Scientist: We have a 67-residue minibinder against a Rieske domain-containing protein from Pteriomorphia.

Target: MAEPRDVPKPEVEEENKWRYVGEVKELNKKKCHHVHAKSGKKYDVALFCDEGKFYAISAWCSHMGGPLYHGQIEDYNGRCHVMCPWHAYMFDLKTGTNDLGLQQDIYEIKFEKGQLYIQHDSELSLGSYVITCPVK

Starting binder: QKFNYSHREIQIAIQELISLIRSRGILSAEELEKFVRKYVKKNFSGEDVEKLIRFLIRIQKRVFGLQ

Predicted complex (target, then binder):
């Protein structure tokens, strides 16, 4: 008899769905894109393009929150890294690791019909999610 | 960048330089360049030393907002 669960799994409304980001040939025109997460800035992604390969890494440096999408791509020992512009911590773009023990989240990417998707809990956009500041 | 130095060695040097430059109160690009060159020549050797100096100067200038 399968154990019927009387504690149902929480409804996962945004669980790791494939989020459309953009057309590959348009995304190839820049080395990096700041990809905005609807659910909050802390979930933003830095999408790097280096020689036709794409990497999706969490946007904010785990050291002190520096914007990795402003970082430089450094090819070191045959592996692409991003260097945080604030304190120059280098993160491997495939693993998110840094040799001094810092870690960034890495996101899966897929391509369909010339379009790029990132597996993410939030809707994503190349444009910021504009929040109108209330005027009192 | 391809160097004869390990990724860990370079990352350590970056962080040590940031700490030293800050503690010494270095505020000009010329002083920063001289300090980085002195640091690298003291702590590193080999054919890639000048490349490492240029690389580290570029990084430190970005970190400290210097031209």
């Amino acid at each position: 008899m399968a154990e019927p669960r009387d504690v149902p799994k929480p409804e996962v409304e945004e669980e790791n769905k494939w989020r459309y980001v953009g057309e590959v040939k348009e995304l190839n025109k820049k080395k990096c894109h700041h990809v905005h997460a609807k659910s909050g800035k802390k979930y933003d992604v830095a999408l790097f393009c280096d020689e036709g390969k794409f990497y999706a890494i969490s946007a904010w440096c785990s050291h002190m929150g520096g914007p990795l999408y402003h970082g430089q791509i450094e090819d070191y020992n045959g592996r692409c890294h991003v260097m945080c512009p604030w304190h120059a911590y280098m993160f491997d773009l495939k693993t998110g690791t840094n040799d001094l023990g810092l870690q960034q989240d890495i996101y899966e990417i897929k391509f369909e019909k010339g379009q790029l998707y990132i597996q993410h809990d939030s809707e994503l956009s190349l444009g910021s999610y504009v929040i109108t500041c209330p005027v009192k | 960048q391809k160097f004869n130095y390990s990724h860990r060695e370079i990352q350590i040097a970056i962080q040590e330089l940031i700490s030293l430059i800050r503690s010494r109160g270095i505020l000009s690009a010329e002083e920063l360049e001289k300090f980085v060159r002195k640091y690298v020549k003291k702590n590193f050797s080999g054919e890639d030393v000048e490349k490492l100096i240029r690389f580290l100067i570029r990084i430190q200038k970005r970190v400290f907002g210097l031209q």

How does it sit?

Colleague: Its opening loop and the start of helix 1 gather around target Y76, and that helix also meets target H87 to M90 and N98 to L100. Helix 3 reaches target Q72, E74 and M83. Every structure and outcome here is a computed prediction, not a laboratory measurement.

Scientist: Call the best design so far the parent sequence. Binder H7 packs against target Y76 and D99, hydrogen-bonding to D99 and, through its backbone, to Y76. How would H7Y fare?

Colleague: Likely worse, with no reliable pose. Tyrosine may fit poorly between those neighbours.

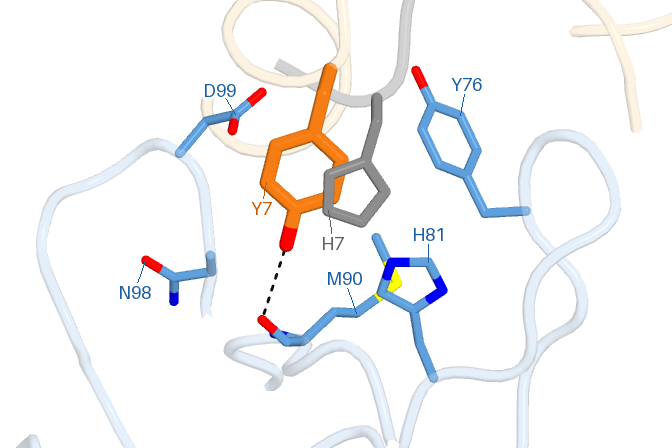
H7Y, with the old side chain gray, the new one orange, and target residues including Y76 and D99 blue. Dashes in these pictures mark polar contacts in a single prediction; some don't hold up in repeat predictions, and the text doesn't count them.

Scientist: Binder F35, in helix 2, has no steady target contact. Is F35L an upgrade or a downgrade?

Colleague: A predicted downgrade, and the placement becomes uncertain. Contacts don't explain it, though phenylalanine may support the binder's fold.

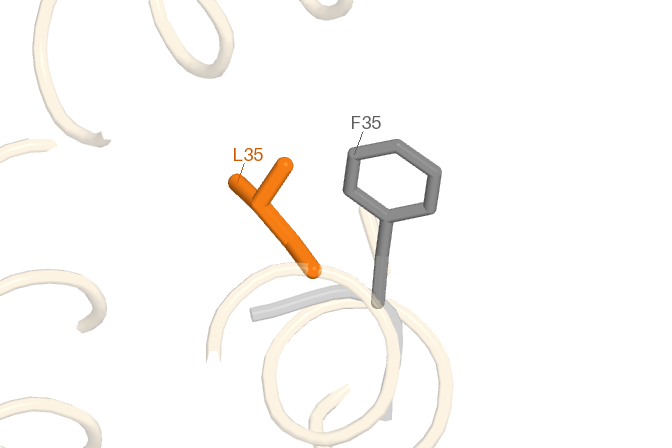
F35L laid onto the parent's pose, with no target residue close enough to draw.

Scientist: In the opening loop, F3 rests on target Y76, and S6 makes a backbone hydrogen bond to it. Does F3N with S6Y retain less affinity?

Colleague: Yes, far less is predicted, and no clear pose emerges. Losing the aromatic packing could matter, but the two mutations can't be separated.

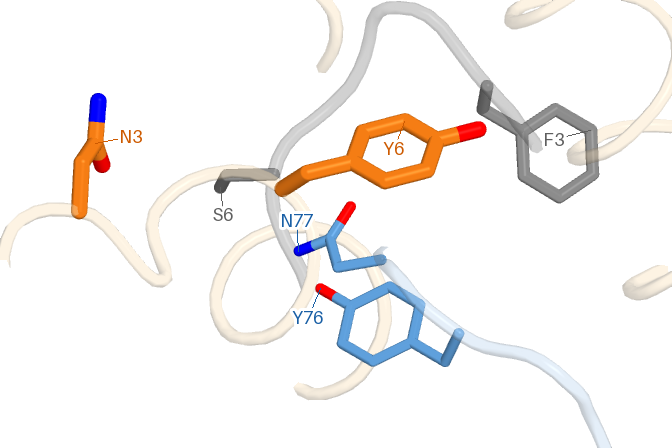
F3N and S6Y beside target Y76 and N77.

Scientist: F55, in helix 3, only grazes target E74 and M83. How would the binder fare with F55V?

Colleague: Likely worse, with no dependable placement. Such light contacts explain little; the smaller, branched valine may support the helix less well.

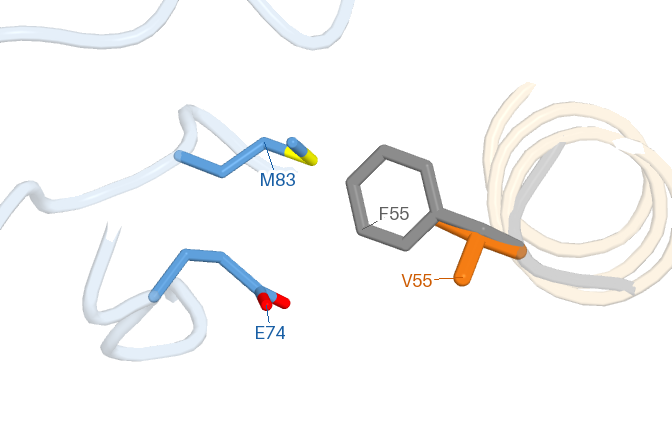
F55V laid onto the parent's pose, near target E74 and M83.

Scientist: On that helix, R58 forms a salt bridge with target E74, and I59 leans on target M83. Is R58I with I59Q a step up or down?

Colleague: A predicted step down, with the pose unresolved. The pair removes a complementary charge and a hydrophobic side chain, and either loss could be responsible.

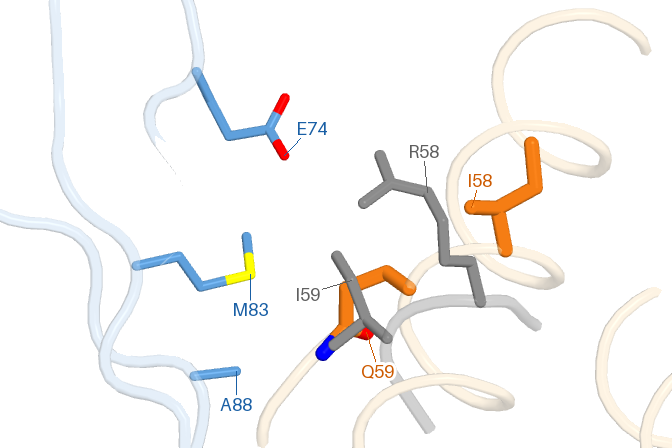
R58I and I59Q with target E74, M83 and A88.

Scientist: Back to binder H7, against target Y76 and D99. Does H7R hold less affinity than the parent sequence?

Colleague: No, it is predicted to hold far more, and becomes the parent sequence. R7 keeps the Y76 contacts, forms a salt bridge with D99, and packs against and hydrogen-bonds to target H81. Binder R8 also gains packing on D99. Arginine's reach and positive charge probably suit this acidic spot.

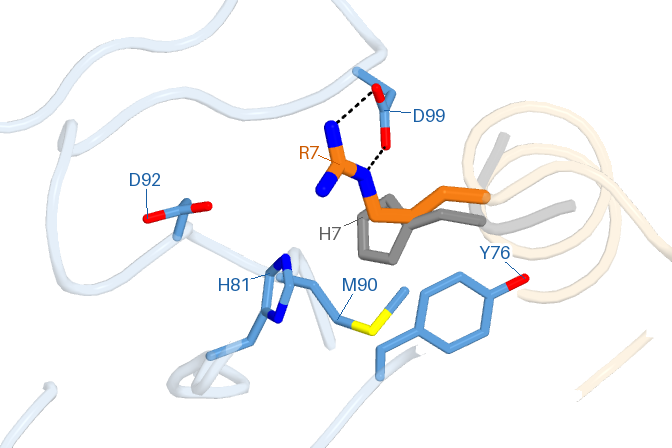
H7R among target Y76, H81, M90, D92 and D99.

Scientist: Binder I59 sits against target M83. How would I59L compare with the new parent sequence?

Colleague: Likely far worse, with no trustworthy pose. Leucine is similarly hydrophobic, so isoleucine's particular shape appears to matter.

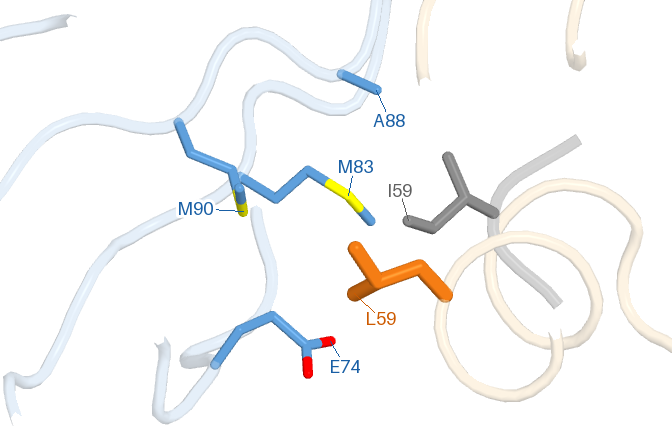
I59L near target E74, M83, A88 and M90.

Scientist: Q11, in helix 1, hydrogen-bonds to target N98 and the backbone of A88 and M90, while packing against Y89 and L100. Is Q11M an upgrade or a downgrade?

Colleague: A large predicted downgrade, without a settled pose. Methionine has similar length but lacks the amide, which probably anchors the helix through those bonds.

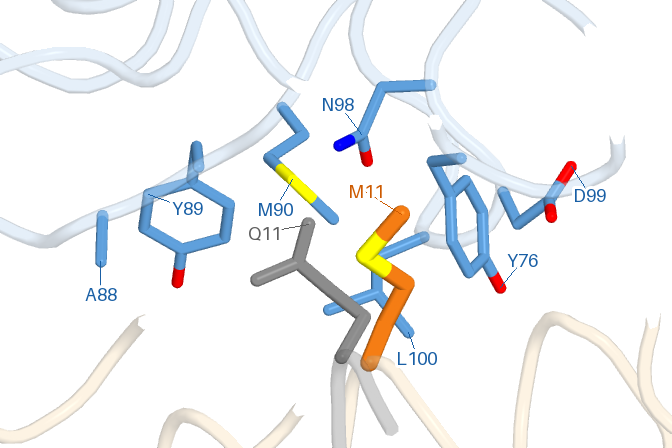
Q11M with target A88, Y89, M90, N98 and L100.

Scientist: Binder K2, in the opening loop, brushes target N77. R62, in helix 3, lies against target Q72 and forms a salt bridge with E74. Does K2N with R62W retain less affinity?

Colleague: No, more is expected, and both mutations join the parent sequence. N2 still only brushes N77, while W62 trades the salt bridge for packing across target G71, Q72, M83, C84 and P85. Binder R7 gains packing on target M90, and binder R58 a hydrogen bond to Q72. The broad ring covering that patch is a plausible cause, though neither mutation appears alone.

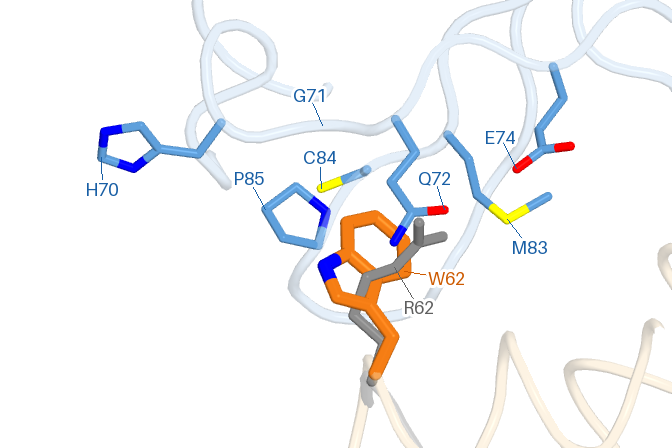
R62W with target G71, Q72, M83, C84 and P85.

Scientist: E9, in helix 1, has no lasting target contact, and binder F55 skims target E74 and M83. How would E9N with F55W fare?

Colleague: Likely far worse. N9 stays out of contact, while W55 hydrogen-bonds to E74 and packs against target Y76 and M90. But binder F3 and Y5 lose their Y76 contacts, and R7 loses M90. Tryptophan may displace useful interactions, though E9N could also contribute.

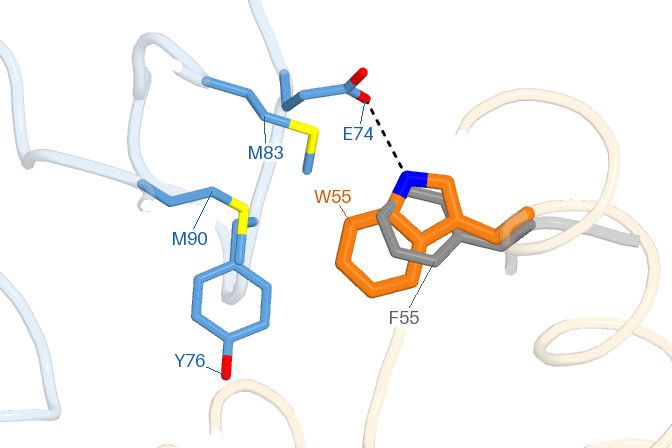
F55W beside target E74, Y76, M83 and M90.

Scientist: E31, in helix 2, makes no regular contact with the target. Is E31K an upgrade or a downgrade?

Colleague: Neither; the prediction is a sideways move, so the parent sequence stays. K31 is also uninvolved, which may be why reversing the charge is tolerated.

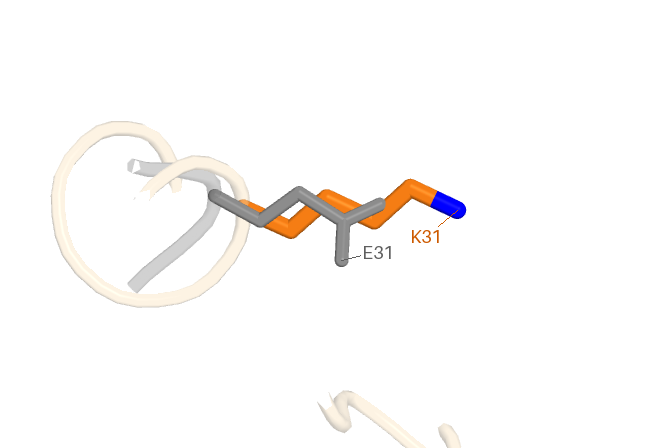
E31K, with no target residue near enough to show.

Scientist: Binder R7 touches target Y76, H81, M90 and D99, while F55 lightly meets E74 and M83. Does R7N with F55W give up affinity?

Colleague: Yes, a great deal in the prediction. N7 hydrogen-bonds to target Y76, N77 and D99, but loses H81 and the salt bridge. W55 bonds to E74 and packs against it, Y76, M83 and M90. Among other shifts, binder R22 gains a bond to target W86's backbone, and binder Q11 loses its bond to target A88. The additions apparently don't cover the losses, but this pair can't apportion blame.

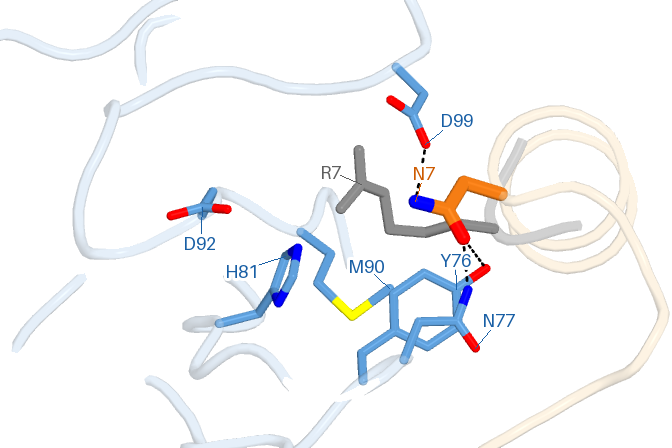
R7N with target Y76, N77, H81, M90 and D99.

Scientist: Q15, in helix 1, packs against and hydrogen-bonds to target Y89. Were the binder to carry Q15H, how would it do?

Colleague: Likely far worse. H15 keeps the packing but bonds to target H87's backbone instead. Binder Q11 and R58 lose their hydrogen bonds to target N98 and Q72, respectively. The stiffer ring may nudge the interface out of alignment.

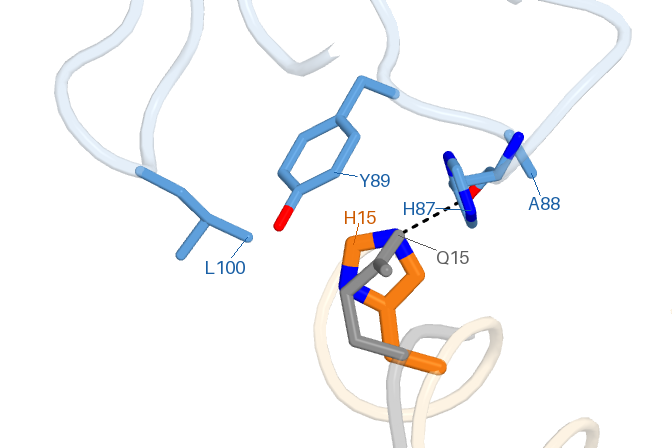
Q15H near target H87, A88, Y89 and L100.

Scientist: Binder R7 spans target Y76, H81, M90 and D99; L20, further along helix 1, has no stable target contact. Is R7N with L20E a step up or down?

Colleague: A large step down, as modelled. N7 only packs against Y76 and M90, and E20 finds no target partner. The lost salt bridge is a likely factor, though glutamate might also disturb the fold.

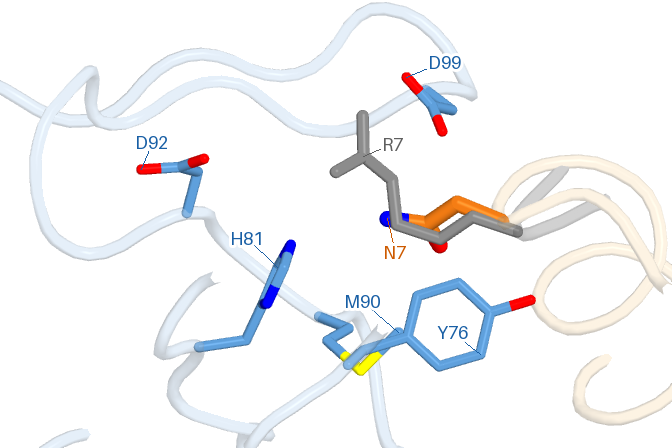
R7N among target Y76, H81, M90, D92 and D99.

Scientist: Starting from those same arginine contacts, does R7N alone retain less affinity?

Colleague: Yes, far less is predicted. N7 rests on target Y76 and bonds to N77, but H81, M90 and D99 drop out. Binder F3 gains a backbone bond to N77, while binder Y5, R8 and Q11 lose contacts. So R7N suffices for a large predicted loss, probably because asparagine is short and neutral.

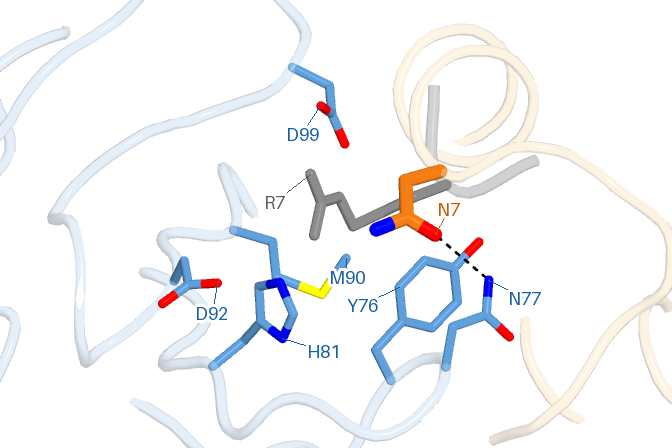
R7N beside target Y76, N77, H81 and D99.

Scientist: S28 lies in a binder loop without steady target contact. How would S28E fare?

Colleague: Likely on par with the parent sequence, which stays. E28 doesn't engage the target either, so its charge presumably matters little.

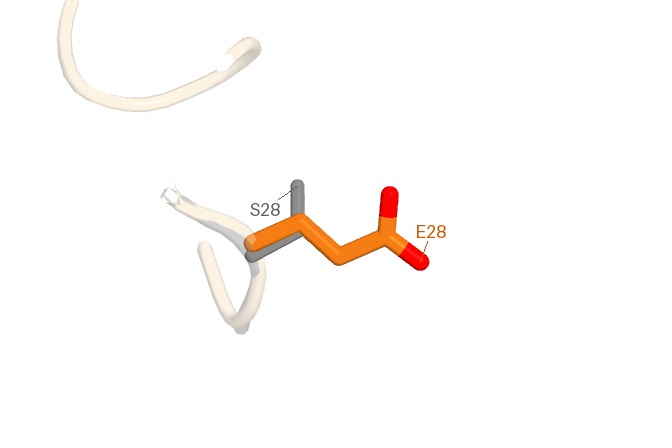
S28E, with no target residue within drawing range.

Scientist: Binder Q11 bonds to target N98 and the backbone of A88 and M90. Is Q11E an upgrade or a downgrade?

Colleague: A large predicted downgrade, with no convincing pose. Glutamate keeps the shape but cannot donate side-chain hydrogen bonds, and its charge may be costly to bury.

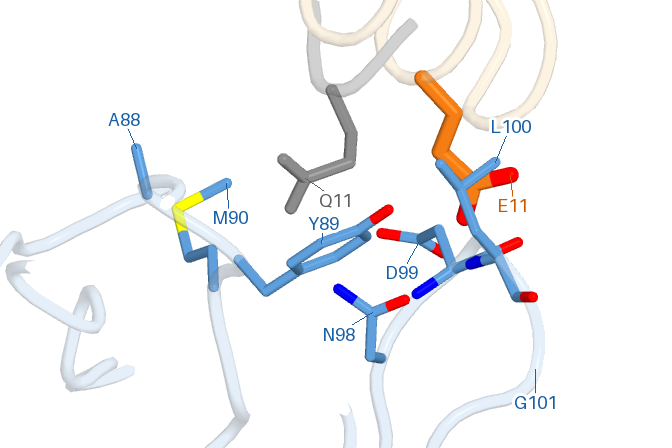
Q11E laid onto the parent's pose, near target A88, Y89, M90 and N98.

Scientist: That glutamine also packs against target Y89 and L100. Does Q11F hold less affinity?

Colleague: Yes, far less is expected, and the placement is uncertain. Like methionine and glutamate, phenylalanine lacks the neutral amide this site seems to need.

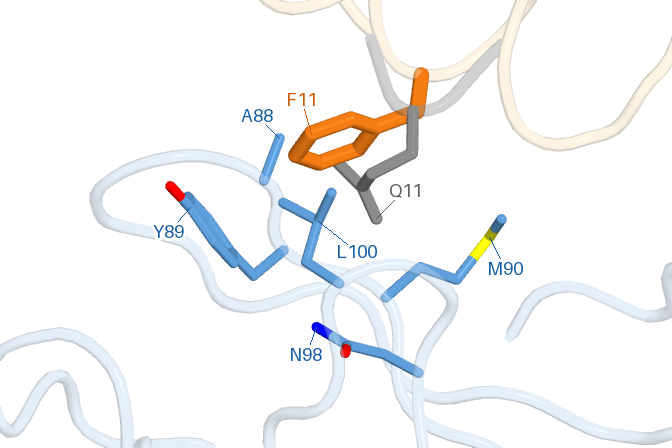
Q11F with target A88, Y89, M90, N98 and L100.

Scientist: R8, in helix 1, bonds to target D99's backbone and packs against D99 and L100. How would R8Y compare?

Colleague: Likely worse. Y8 keeps the packing and has a backbone hydrogen bond to D99, so the contacts explain little. Losing positive charge beside the aspartate may be the cost.

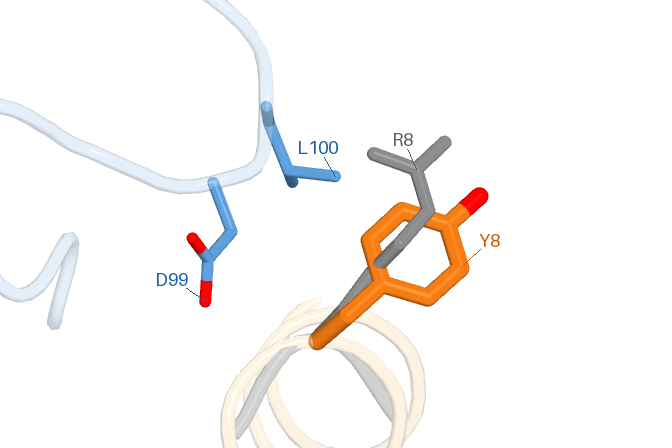
R8Y beside target D99 and L100.

Scientist: Which design comes out best overall?

Colleague: The one carrying K2N, H7R and R62W. It is predicted to bind far better than the start, with a confidently modelled interface.

Final binder: QNFNYSRREIQIAIQELISLIRSRGILSAEELEKFVRKYVKKNFSGEDVEKLIRFLIRIQKWVFGLQ

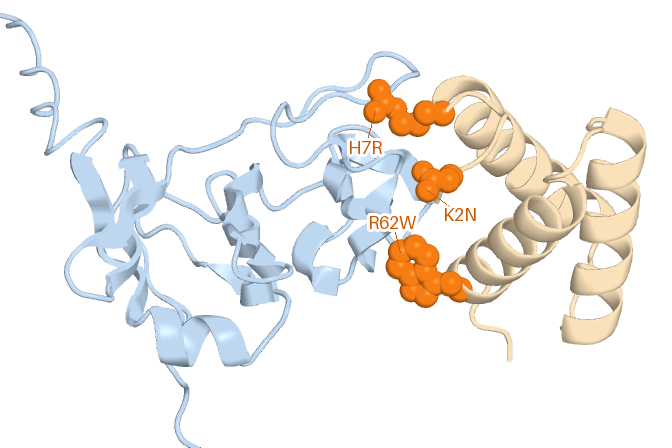
The final complex, with the target pale blue, the binder pale orange, and side chains that differ from the start as orange spheres.

Scientist: What does this target want from a binder?

Colleague: On helix 1, the predictions favor long, positive side chains near target D99: arginine at position 7, where it also reaches target Y76, H81 and M90, and at position 8. They favor glutamine at 11 and 15, bonding to the target's A88 to M90 strand. On helix 3, they favor isoleucine at 59 against target M83. Paired mutations also suggest a broad aromatic at 62, arginine at 58 beside target E74, and phenylalanine at 3 on target Y76.

They disfavor tyrosine or asparagine at 7, smaller replacements for binder F35 and F55, and even conservative swaps at 11 and 59. Binder positions 28 and 31 tolerate the charge changes tried. Be wary of tryptophan at 55: both designs carrying it add contacts, yet lose existing ones and are predicted to bind far worse.